# Substitutions in a nanobody against a DUF7424 protein

The surface that this nanobody covers combines a short helical stretch bearing leucine and aromatic side chains, neighbouring strands and polar loops, and a basic segment near the C-terminus. It belongs to a DUF7424 domain-containing protein from Chromatiaceae.

Target sequence: MKNAIGLLLLLTAVTLSGCKATVETEVTVLDLFYSKTRMIPADFYTEVADCADAATARGAEVSAVFADADYIGCARDGGASLAHFRIQIALDKDPDGKLASDDHINLVSTEDAFLVLTIPAALKERLATPAGLALRAAALPIDVQIRIKNDYGNAIPIQVFSVYVDGKPFLFGDTTLPEAGDVVLRLSEVAIDHAIESGSSVLLMREKKQDS

Starting nanobody (VHH): QVQLVESGGGLVQAGGSLRLSCAASGRTSSVKVMGWFRQAPGKEREFVAAIKWSDGSTYYADSVKGRFTISRDNAKNTVYLQMNSLKPEDTAVYYCAADDPDATGGGIEGIMGYWGQGTQVTVSS

A model of the two together, with the target as the first chain:
Amino acid sequence: MKNAIGLLLLLTAVTLSGCKATVETEVTVLDLFYSKTRMIPADFYTEVADCADAATARGAEVSAVFADADYIGCARDGGASLAHFRIQIALDKDPDGKLASDDHINLVSTEDAFLVLTIPAALKERLATPAGLALRAAALPIDVQIRIKNDYGNAIPIQVFSVYVDGKPFLFGDTTLPEAGDVVLRLSEVAIDHAIESGSSVLLMREKKQDS
Amino acid sequence: QVQLVESGGGLVQAGGSLRLSCAASGRTSSVKVMGWFRQAPGKEREFVAAIKWSDGSTYYADSVKGRFTISRDNAKNTVYLQMNSLKPEDTAVYYCAADDPDATGGGIEGIMGYWGQGTQVTVSS
């Protein structure tokens, strides 16, 4: 009973991620502070019934939403086949005015909001086309992960919203980017749905320290 | 605990070059990032360039990329800003900065908490 429940919980933890697709990207702490606005790569993995369909049917749906997507390959992962695409997202340092790209997902970093997921109107429109709806039906629920590497080397106090930090869930809370290594933010479905509906979701803020 | 002294500012004609220096002293062993910021009259301070001390990685504002070069001399605890192809819009007070993990500033200043007194750069047209 205990071991069977433990094994079942492990299996349901894998199936609780249960996502048909994953988006992965990486930023560094010094990029968030000092990088200029630029395009960065993200990896988009999505389940397909057969790898023979990955570059054709699924590729057409992906390209209709992410026009600059590159098909990388397809491989079996456990009991499923995963198609892999490279897409581009904008790391956006301009807090006012226009987004760095109207055609891509933006990760916006401002003075107070250290990381904001932003879905531009043009991208939202492509998600509503027949091809976009087909992609969403095939790819939801989606697992969105942002790896933050601390290349600064000192711990940074942060506040997080509607995310998992290295698997630990936060509705709202304080934590730390440790002085070495990585932290993986996994977005909750609420954060993703809010960004699609409202245009943006704040994921991470730098903890403000009292002025001394 | 960390003192920063800038030098090398002055008047230069458009198209000319200047090299700024910033010498760090005091408890410099904890410094991990140094950089340059500038403030023109009536404007907010803006980021110019930064360098990571351990591996020399550099970061530049879009307005100066390709024209300015930040570098370091670890033995002298000094960073330099080589400014080439200077334009009148580069006219500003230039500040050297170093990181402080307790800094309360956000956004553009990032992790900087130690600041020099500034050196004036004036680019005539």

All structures and effects on binding here are a prediction model's plausible guesses, not measurements. Residues are numbered sequentially along each chain, not by an antibody scheme.

At the start, target Tyr34 meets binder Phe47, Ala50, Tyr59, Ile111 and Met112, while target Tyr152 meets binder Lys32, Val33, Asp99 and Ile111. The binder's third complementarity-determining region (CDR3) also reaches target Glu111, Arg206 and Lys209. Each mutant is made from, and compared with, the incumbent: the best design so far.

## P101D/A103D

The CDR3 pair P101D/A103D is predicted to be severely damaging. In the incumbent, binder Pro101 rests against target Asn154, and Ala103 grazes target Arg206 and Lys209. The mutant cannot be placed reliably, so its contacts are unknown. Although aspartate might seem suited to basic neighbours, these substitutions make binder positions 99 to 103 entirely acidic and remove a stiffening proline, which may distort the loop.

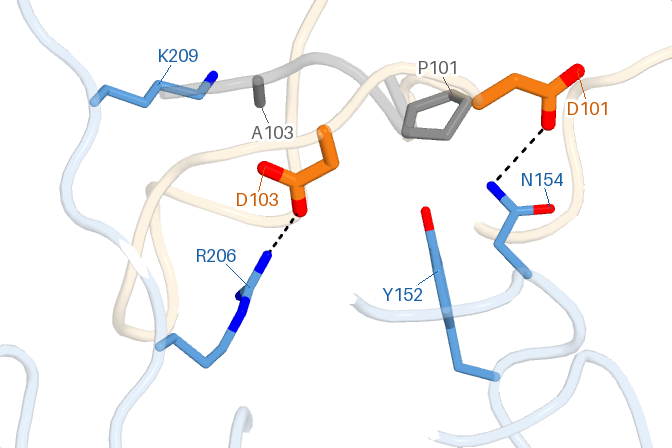
P101D/A103D near target Tyr152, Asn154, Arg206 and Lys209, with old side chains gray, new ones orange and target residues blue. Throughout, dashed lines are the polar contacts of just the one model drawn; only those that persist from model to model count as bonds in the text.

## D100I/G105L

With D100I/G105L, the nanobody is far less likely to bind, by the model. Binder Asp100 only brushes target Tyr152, whereas the backbone of Gly105 hydrogen-bonds to target Arg206. No dependable complex emerges for the mutant. Glycine permits backbone angles that leucine disfavors, so CDR3 may lose a useful turn, though the isoleucine could also be responsible.

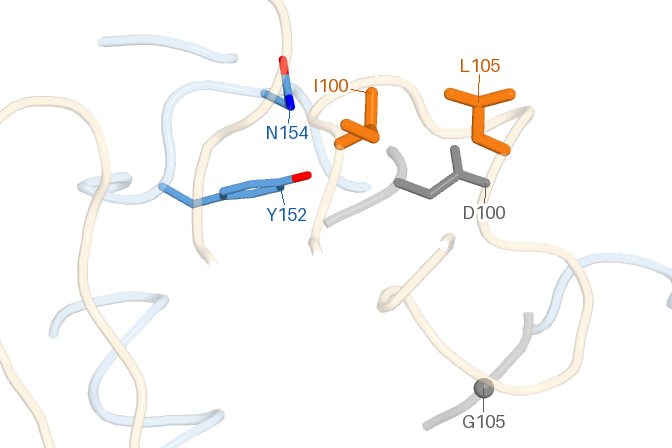
D100I/G105L superimposed on the incumbent's pose, with target Tyr152 and Asn154.

## A103K/I111D

A103K/I111D is expected to hurt greatly. Binder Ile111 lies against target Phe33, Tyr34 and Tyr152, with a backbone hydrogen bond to that Tyr34. The mutant's position is uncertain, but burying a carboxylate among aromatic rings is generally costly. Lysine at binder position 103 may add repulsion from target Arg206 and Lys209.

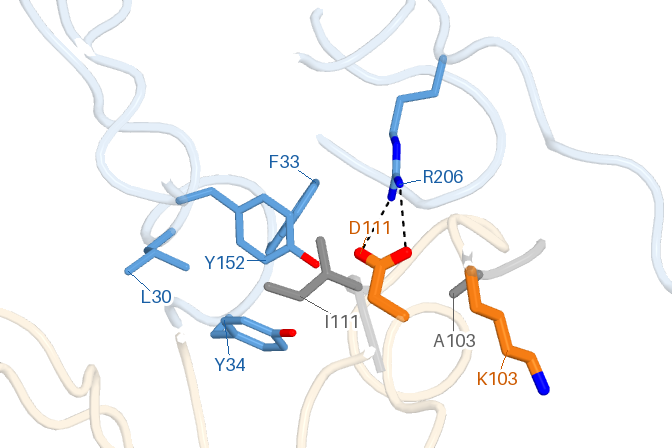
A103K/I111D with target Leu30, Phe33, Tyr34, Tyr152 and Arg206.

## D102W/G107E

The model makes D102W/G107E much less likely to bind. Binder Asp102 sits at the fringe of target Lys209, and Gly107 forms a main-chain hydrogen bond with target Glu111. With no trustworthy mutant structure, the cause is an inference: glutamate may crowd this close approach and bring like charges together, while tryptophan adds bulk and removes a charge suited to lysine.

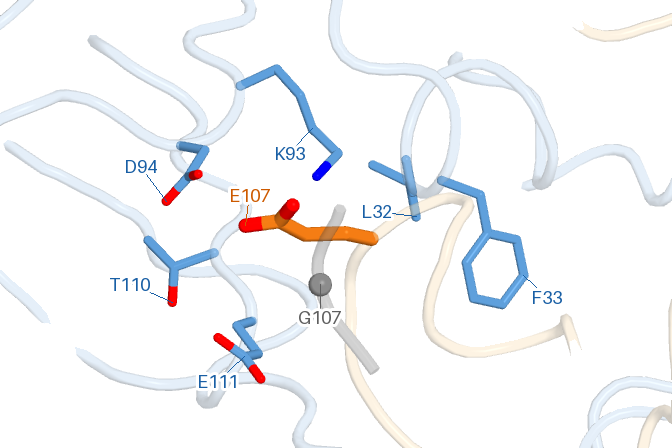
G107E among target Phe33, Lys93, Asp94, Thr110 and Glu111.

## K32N/Y59W

K32N/Y59W, in CDR1 and CDR2 respectively, is predicted to be highly damaging. Binder Lys32 lies along target Tyr152, Gly153 and Asn154, hydrogen-bonding to the glycine's backbone, and binder Tyr59 covers target Leu30 and Tyr34. The model finds no convincing arrangement for the mutant. Asparagine may be too short to replace lysine, or tryptophan too broad to fit beside the helix. The starting design remains the incumbent.

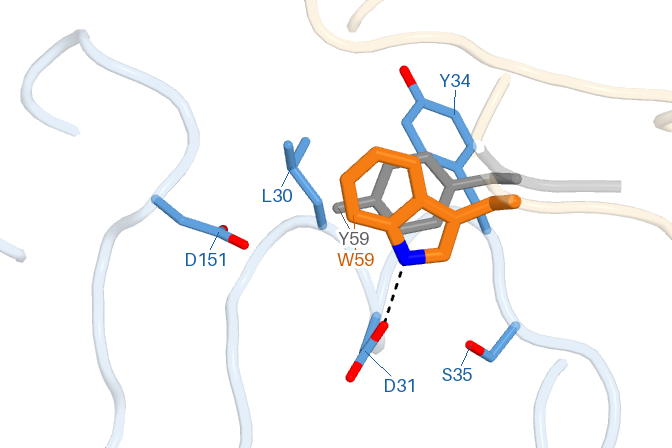
Y59W beside target Leu30, Asp31, Tyr34 and Ser35.

## T104Y/I111L

T104Y/I111L, in CDR3, is predicted to be advantageous. Where binder Thr104 meets only target Lys209, Tyr104 spreads across target Glu207, Lys208 and Lys209, whose long side chains offer a ring some nonpolar surface. Binder Leu111 retains target Phe33 and Tyr152 and trades packing against target Tyr34 for Val29, while keeping its backbone hydrogen bond.

Elsewhere, binder Gly107 gains a main-chain bond with target Thr110, and binder Lys32 loses contact with target Gly153. Leucine branches farther from the backbone than isoleucine and may fit the hydrophobic patch better, but neither substitution is tested alone. Both are carried forward in the new incumbent.

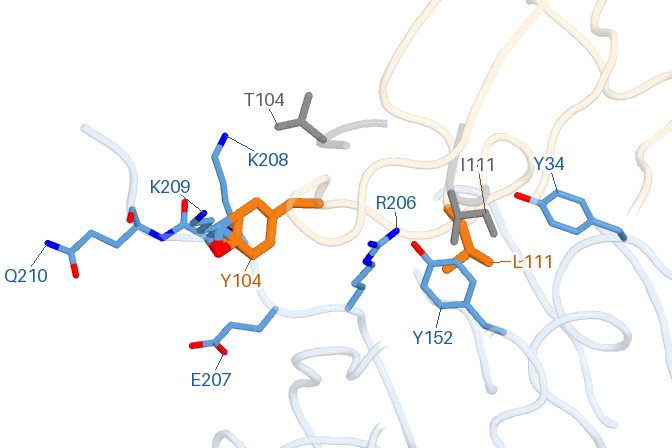
T104Y/I111L with target Tyr34, Tyr152 and the stretch from Arg206 to Gln210.

## Y59H/L111Y

Binding becomes far less likely, by the model, with Y59H/L111Y. Binder Tyr59 now contacts target Leu30, Tyr34 and Ser35, while Leu111 sits among target Val29, Phe33 and Tyr152. The mutant has no reliable placement. Tyrosine may be too large and polar for the leucine's site, and histidine offers the helix less hydrophobic surface.

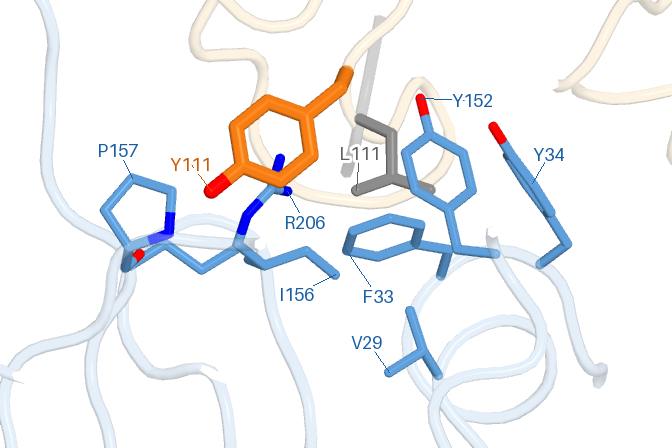
L111Y among target Val29, Phe33, Tyr34 and Tyr152.

## Y59H/G110K

Y59H/G110K is expected to hurt severely. Binder Gly110 lightly touches target Phe33, Tyr34 and Arg206, so lysine could introduce both crowding and charge repulsion, although the model cannot settle on a complex. Sharing Y59H with the previous mutant casts suspicion on histidine, but each time its partner offers another explanation.

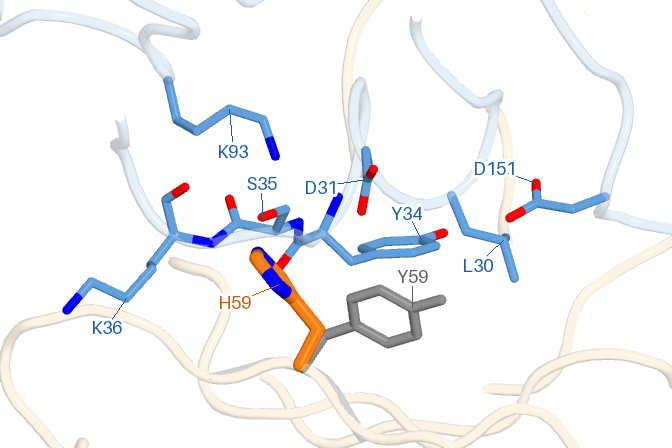
Y59H overlaid on the incumbent's pose, near target Leu30, Tyr34, Ser35 and Lys36.

## V33I/G106T

The V33I/G106T mutant is less likely to bind, by the model. In CDR1, Ile33 keeps valine's contact with target Leu30 but exchanges target Tyr152 for Tyr34, which binder Ala50 no longer touches. In CDR3, Gly106 only skirts target Thr110 and Glu111, whereas Thr106 bonds to the backbone of target Thr110 and leans on target Arg206.

Binder Gly105 gains a hydrogen bond to that arginine, but Gly107 loses its bond with target Thr110. The larger side chains appear to rearrange the interface without improving its fit, and neither is kept.

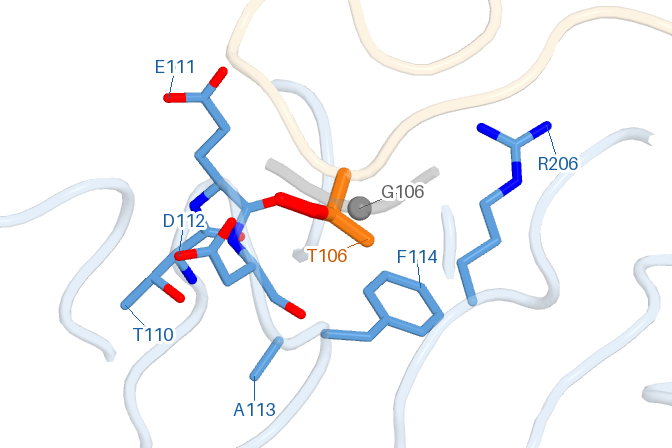
G106T beside target Thr110, Glu111, Phe114 and Arg206.

## S30T/L111I

S30T/L111I is predicted to be very damaging. In CDR1, serine and threonine at position 30 both just reach target Asn154. Restored binder Ile111 keeps target Phe33 and Tyr152 but loses target Val29 and the backbone bond to Tyr34, while binder Lys32 regains target Gly153. The result is consistent with a preference for leucine, though S30T cannot be excluded and these modest contact changes hardly explain so large an effect.

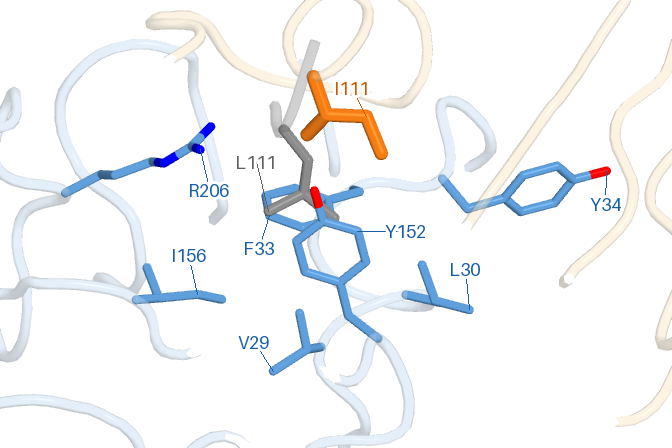
L111I with target Val29, Leu30, Phe33, Tyr34 and Tyr152.

## Y104K/L111T

Introducing Y104K/L111T is expected to hurt badly. The model leaves the mutant's orientation unresolved. Binder Lys104 would put positive charge beside target Lys208 and Lys209, and Thr111 would present a small, polar side chain to target Val29, Phe33 and Tyr152. Either mismatch could account for the outcome.

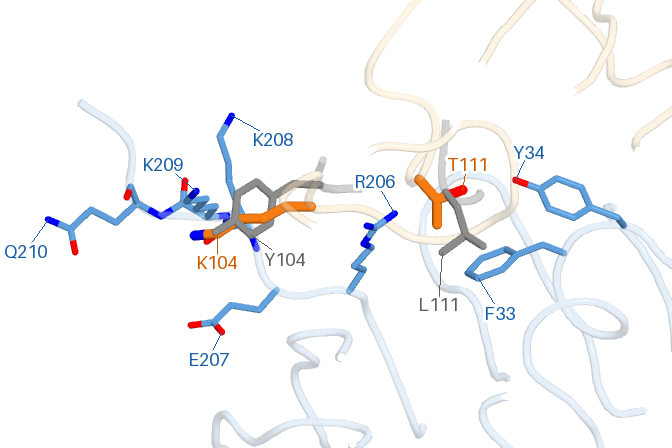
Y104K/L111T placed on the incumbent's pose, with target Phe33, Tyr34 and Arg206 through Gln210.

## D102N/G110L

By the model, D102N/G110L makes binding less likely. In this incumbent, binder Asp102 forms a salt bridge with target Lys209, which neutral Asn102 scarcely touches. Binder Leu110 turns glycine's glancing contacts into packing against target Phe33 and a backbone bond to target Tyr34. Meanwhile binder Glu109 and Leu111 lose their backbone bonds to that tyrosine, though Leu111 now packs against it. The lost charge pair or a shifted loop may outweigh the added hydrophobic contact.

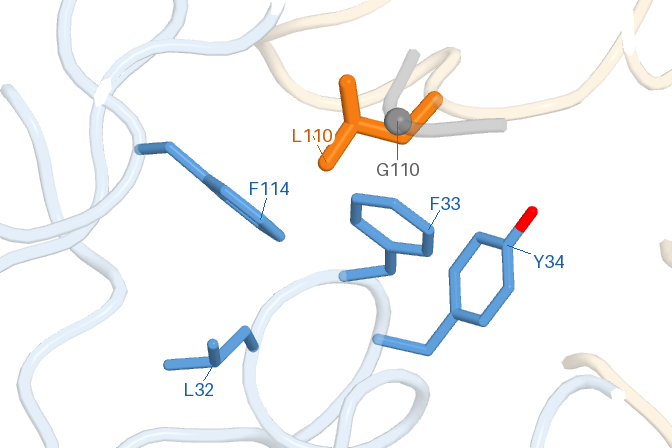
G110L near target Leu32, Phe33, Tyr34 and Phe114.

## G106V/G110S

G106V/G110S is expected to hurt. Binder Val106 makes only marginal contact with target Glu111 and Asp112, while Ser110 rests on target Phe33. Binder Lys32 and Leu111 gain target Gly153 and Tyr34, respectively. However, binder Tyr104 leaves target Glu207, and binder Gly107 and Glu109 lose their backbone bonds to target Thr110 and Tyr34. Replacing glycines may again disturb the loop's path, and the T104Y/I111L design stays the incumbent.

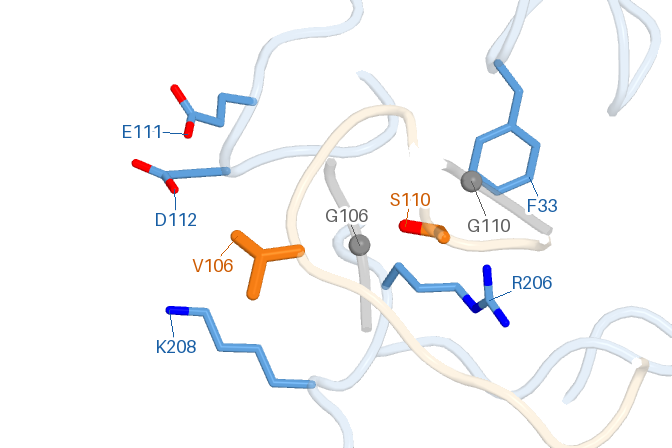
G106V/G110S with the incumbent superimposed on the mutant's pose, near target Phe33, Glu111, Asp112 and Arg206.

## Y104G/I108N

Y104G/I108N is expected to help. Binder Gly104 gives up the tyrosine's packing and only skims target Arg206 through Lys209. Binder Ile108 has little contact with target Tyr34, Asp94 and Glu111, but Asn108 hydrogen-bonds to the backbone of target Phe33 and, through its own backbone, to target Tyr34.

Binder Gly105 gains a main-chain bond with target Arg206, and Leu111 gains packing against target Tyr34. The backbone bonds from binder Glu109 and Leu111 to that tyrosine disappear, so they seem dispensable, as does the contact of binder Tyr59 with target Ser35. A more flexible loop with a new polar anchor may settle better, though the substitutions' contributions cannot be separated. This mutant becomes the incumbent.

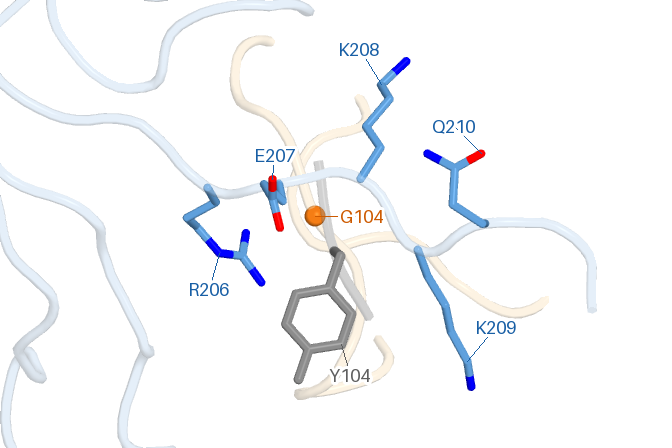
Y104G beside target Arg206, Glu207, Lys208, Lys209 and Gln210.

## D99I/G106L

D99I/G106L is predicted to be strongly damaging. Binder Asp99 both packs against and hydrogen-bonds to target Tyr152, and Gly106 now shares a main-chain bond with target Glu111. No credible complex is obtained for the mutant. Isoleucine cannot make a side-chain hydrogen bond, and leucine may obstruct the close backbone approach. Neither is retained.

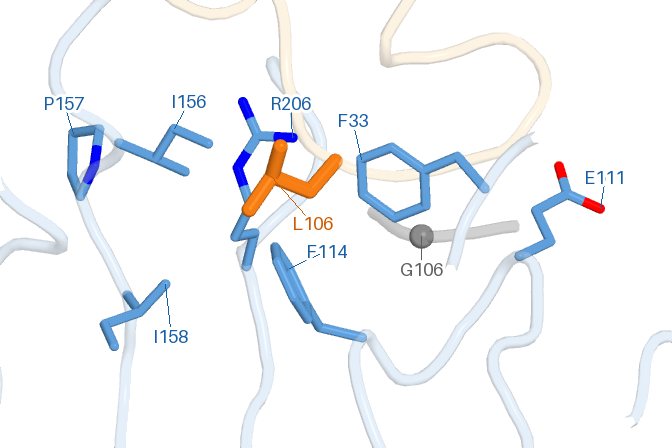
G106L superimposed on the incumbent's pose, near target Phe33, Glu111, Phe114 and Arg206.

## What this target wants from a binder

The best design is the Y104G/I108N mutant, which differs from the start by T104G/I108N/I111L. By the model, it is far more likely to bind than the starting nanobody, and its interface is predicted with confidence.

Final sequence: QVQLVESGGGLVQAGGSLRLSCAASGRTSSVKVMGWFRQAPGKEREFVAAIKWSDGSTYYADSVKGRFTISRDNAKNTVYLQMNSLKPEDTAVYYCAADDPDAGGGGNEGLMGYWGQGTQVTVSS

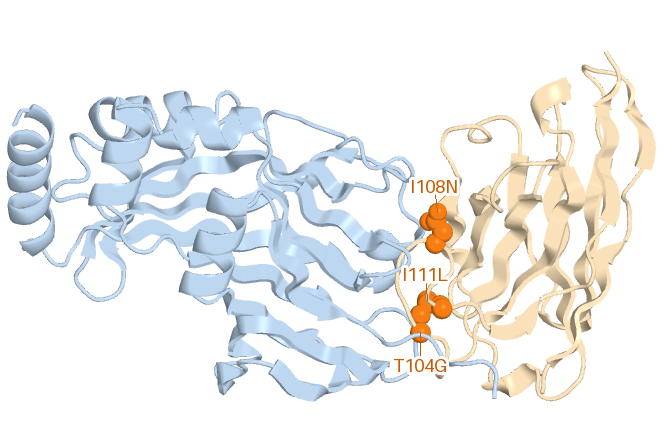
The final complex, with the target pale blue, the binder pale orange and the T104G/I108N/I111L substitutions as orange spheres.

The predictions favor hydrophobic cover for target Leu30, Phe33, Tyr34 and Tyr152, supplied by binder Val33, Phe47, Ala50, Tyr59, Leu111 and Met112. At binder position 111 they favor leucine, and mutants carrying a charged, polar or aromatic residue there fare much worse.

Around this core, the favored design keeps binder Lys32 and Pro101 against target Asn154. It also uses polar side chains as anchors: binder Lys52, Asp99 and Asn108 hydrogen-bond to target Asp151, Tyr152 and Phe33, respectively. Glycines at binder positions 105 to 107 and 110 appear to let the backbone itself reach target Thr110, Glu111 and Arg206, and binder position 104 needs no large side chain when Asn108 is present.

The predictions argue against replacing the glycines at 105 to 107 and 110, placing charge in the aromatic patch, or adding lysine beside the target's basic segment. Because every mutant carries a pair of substitutions, each single-position preference remains an inference.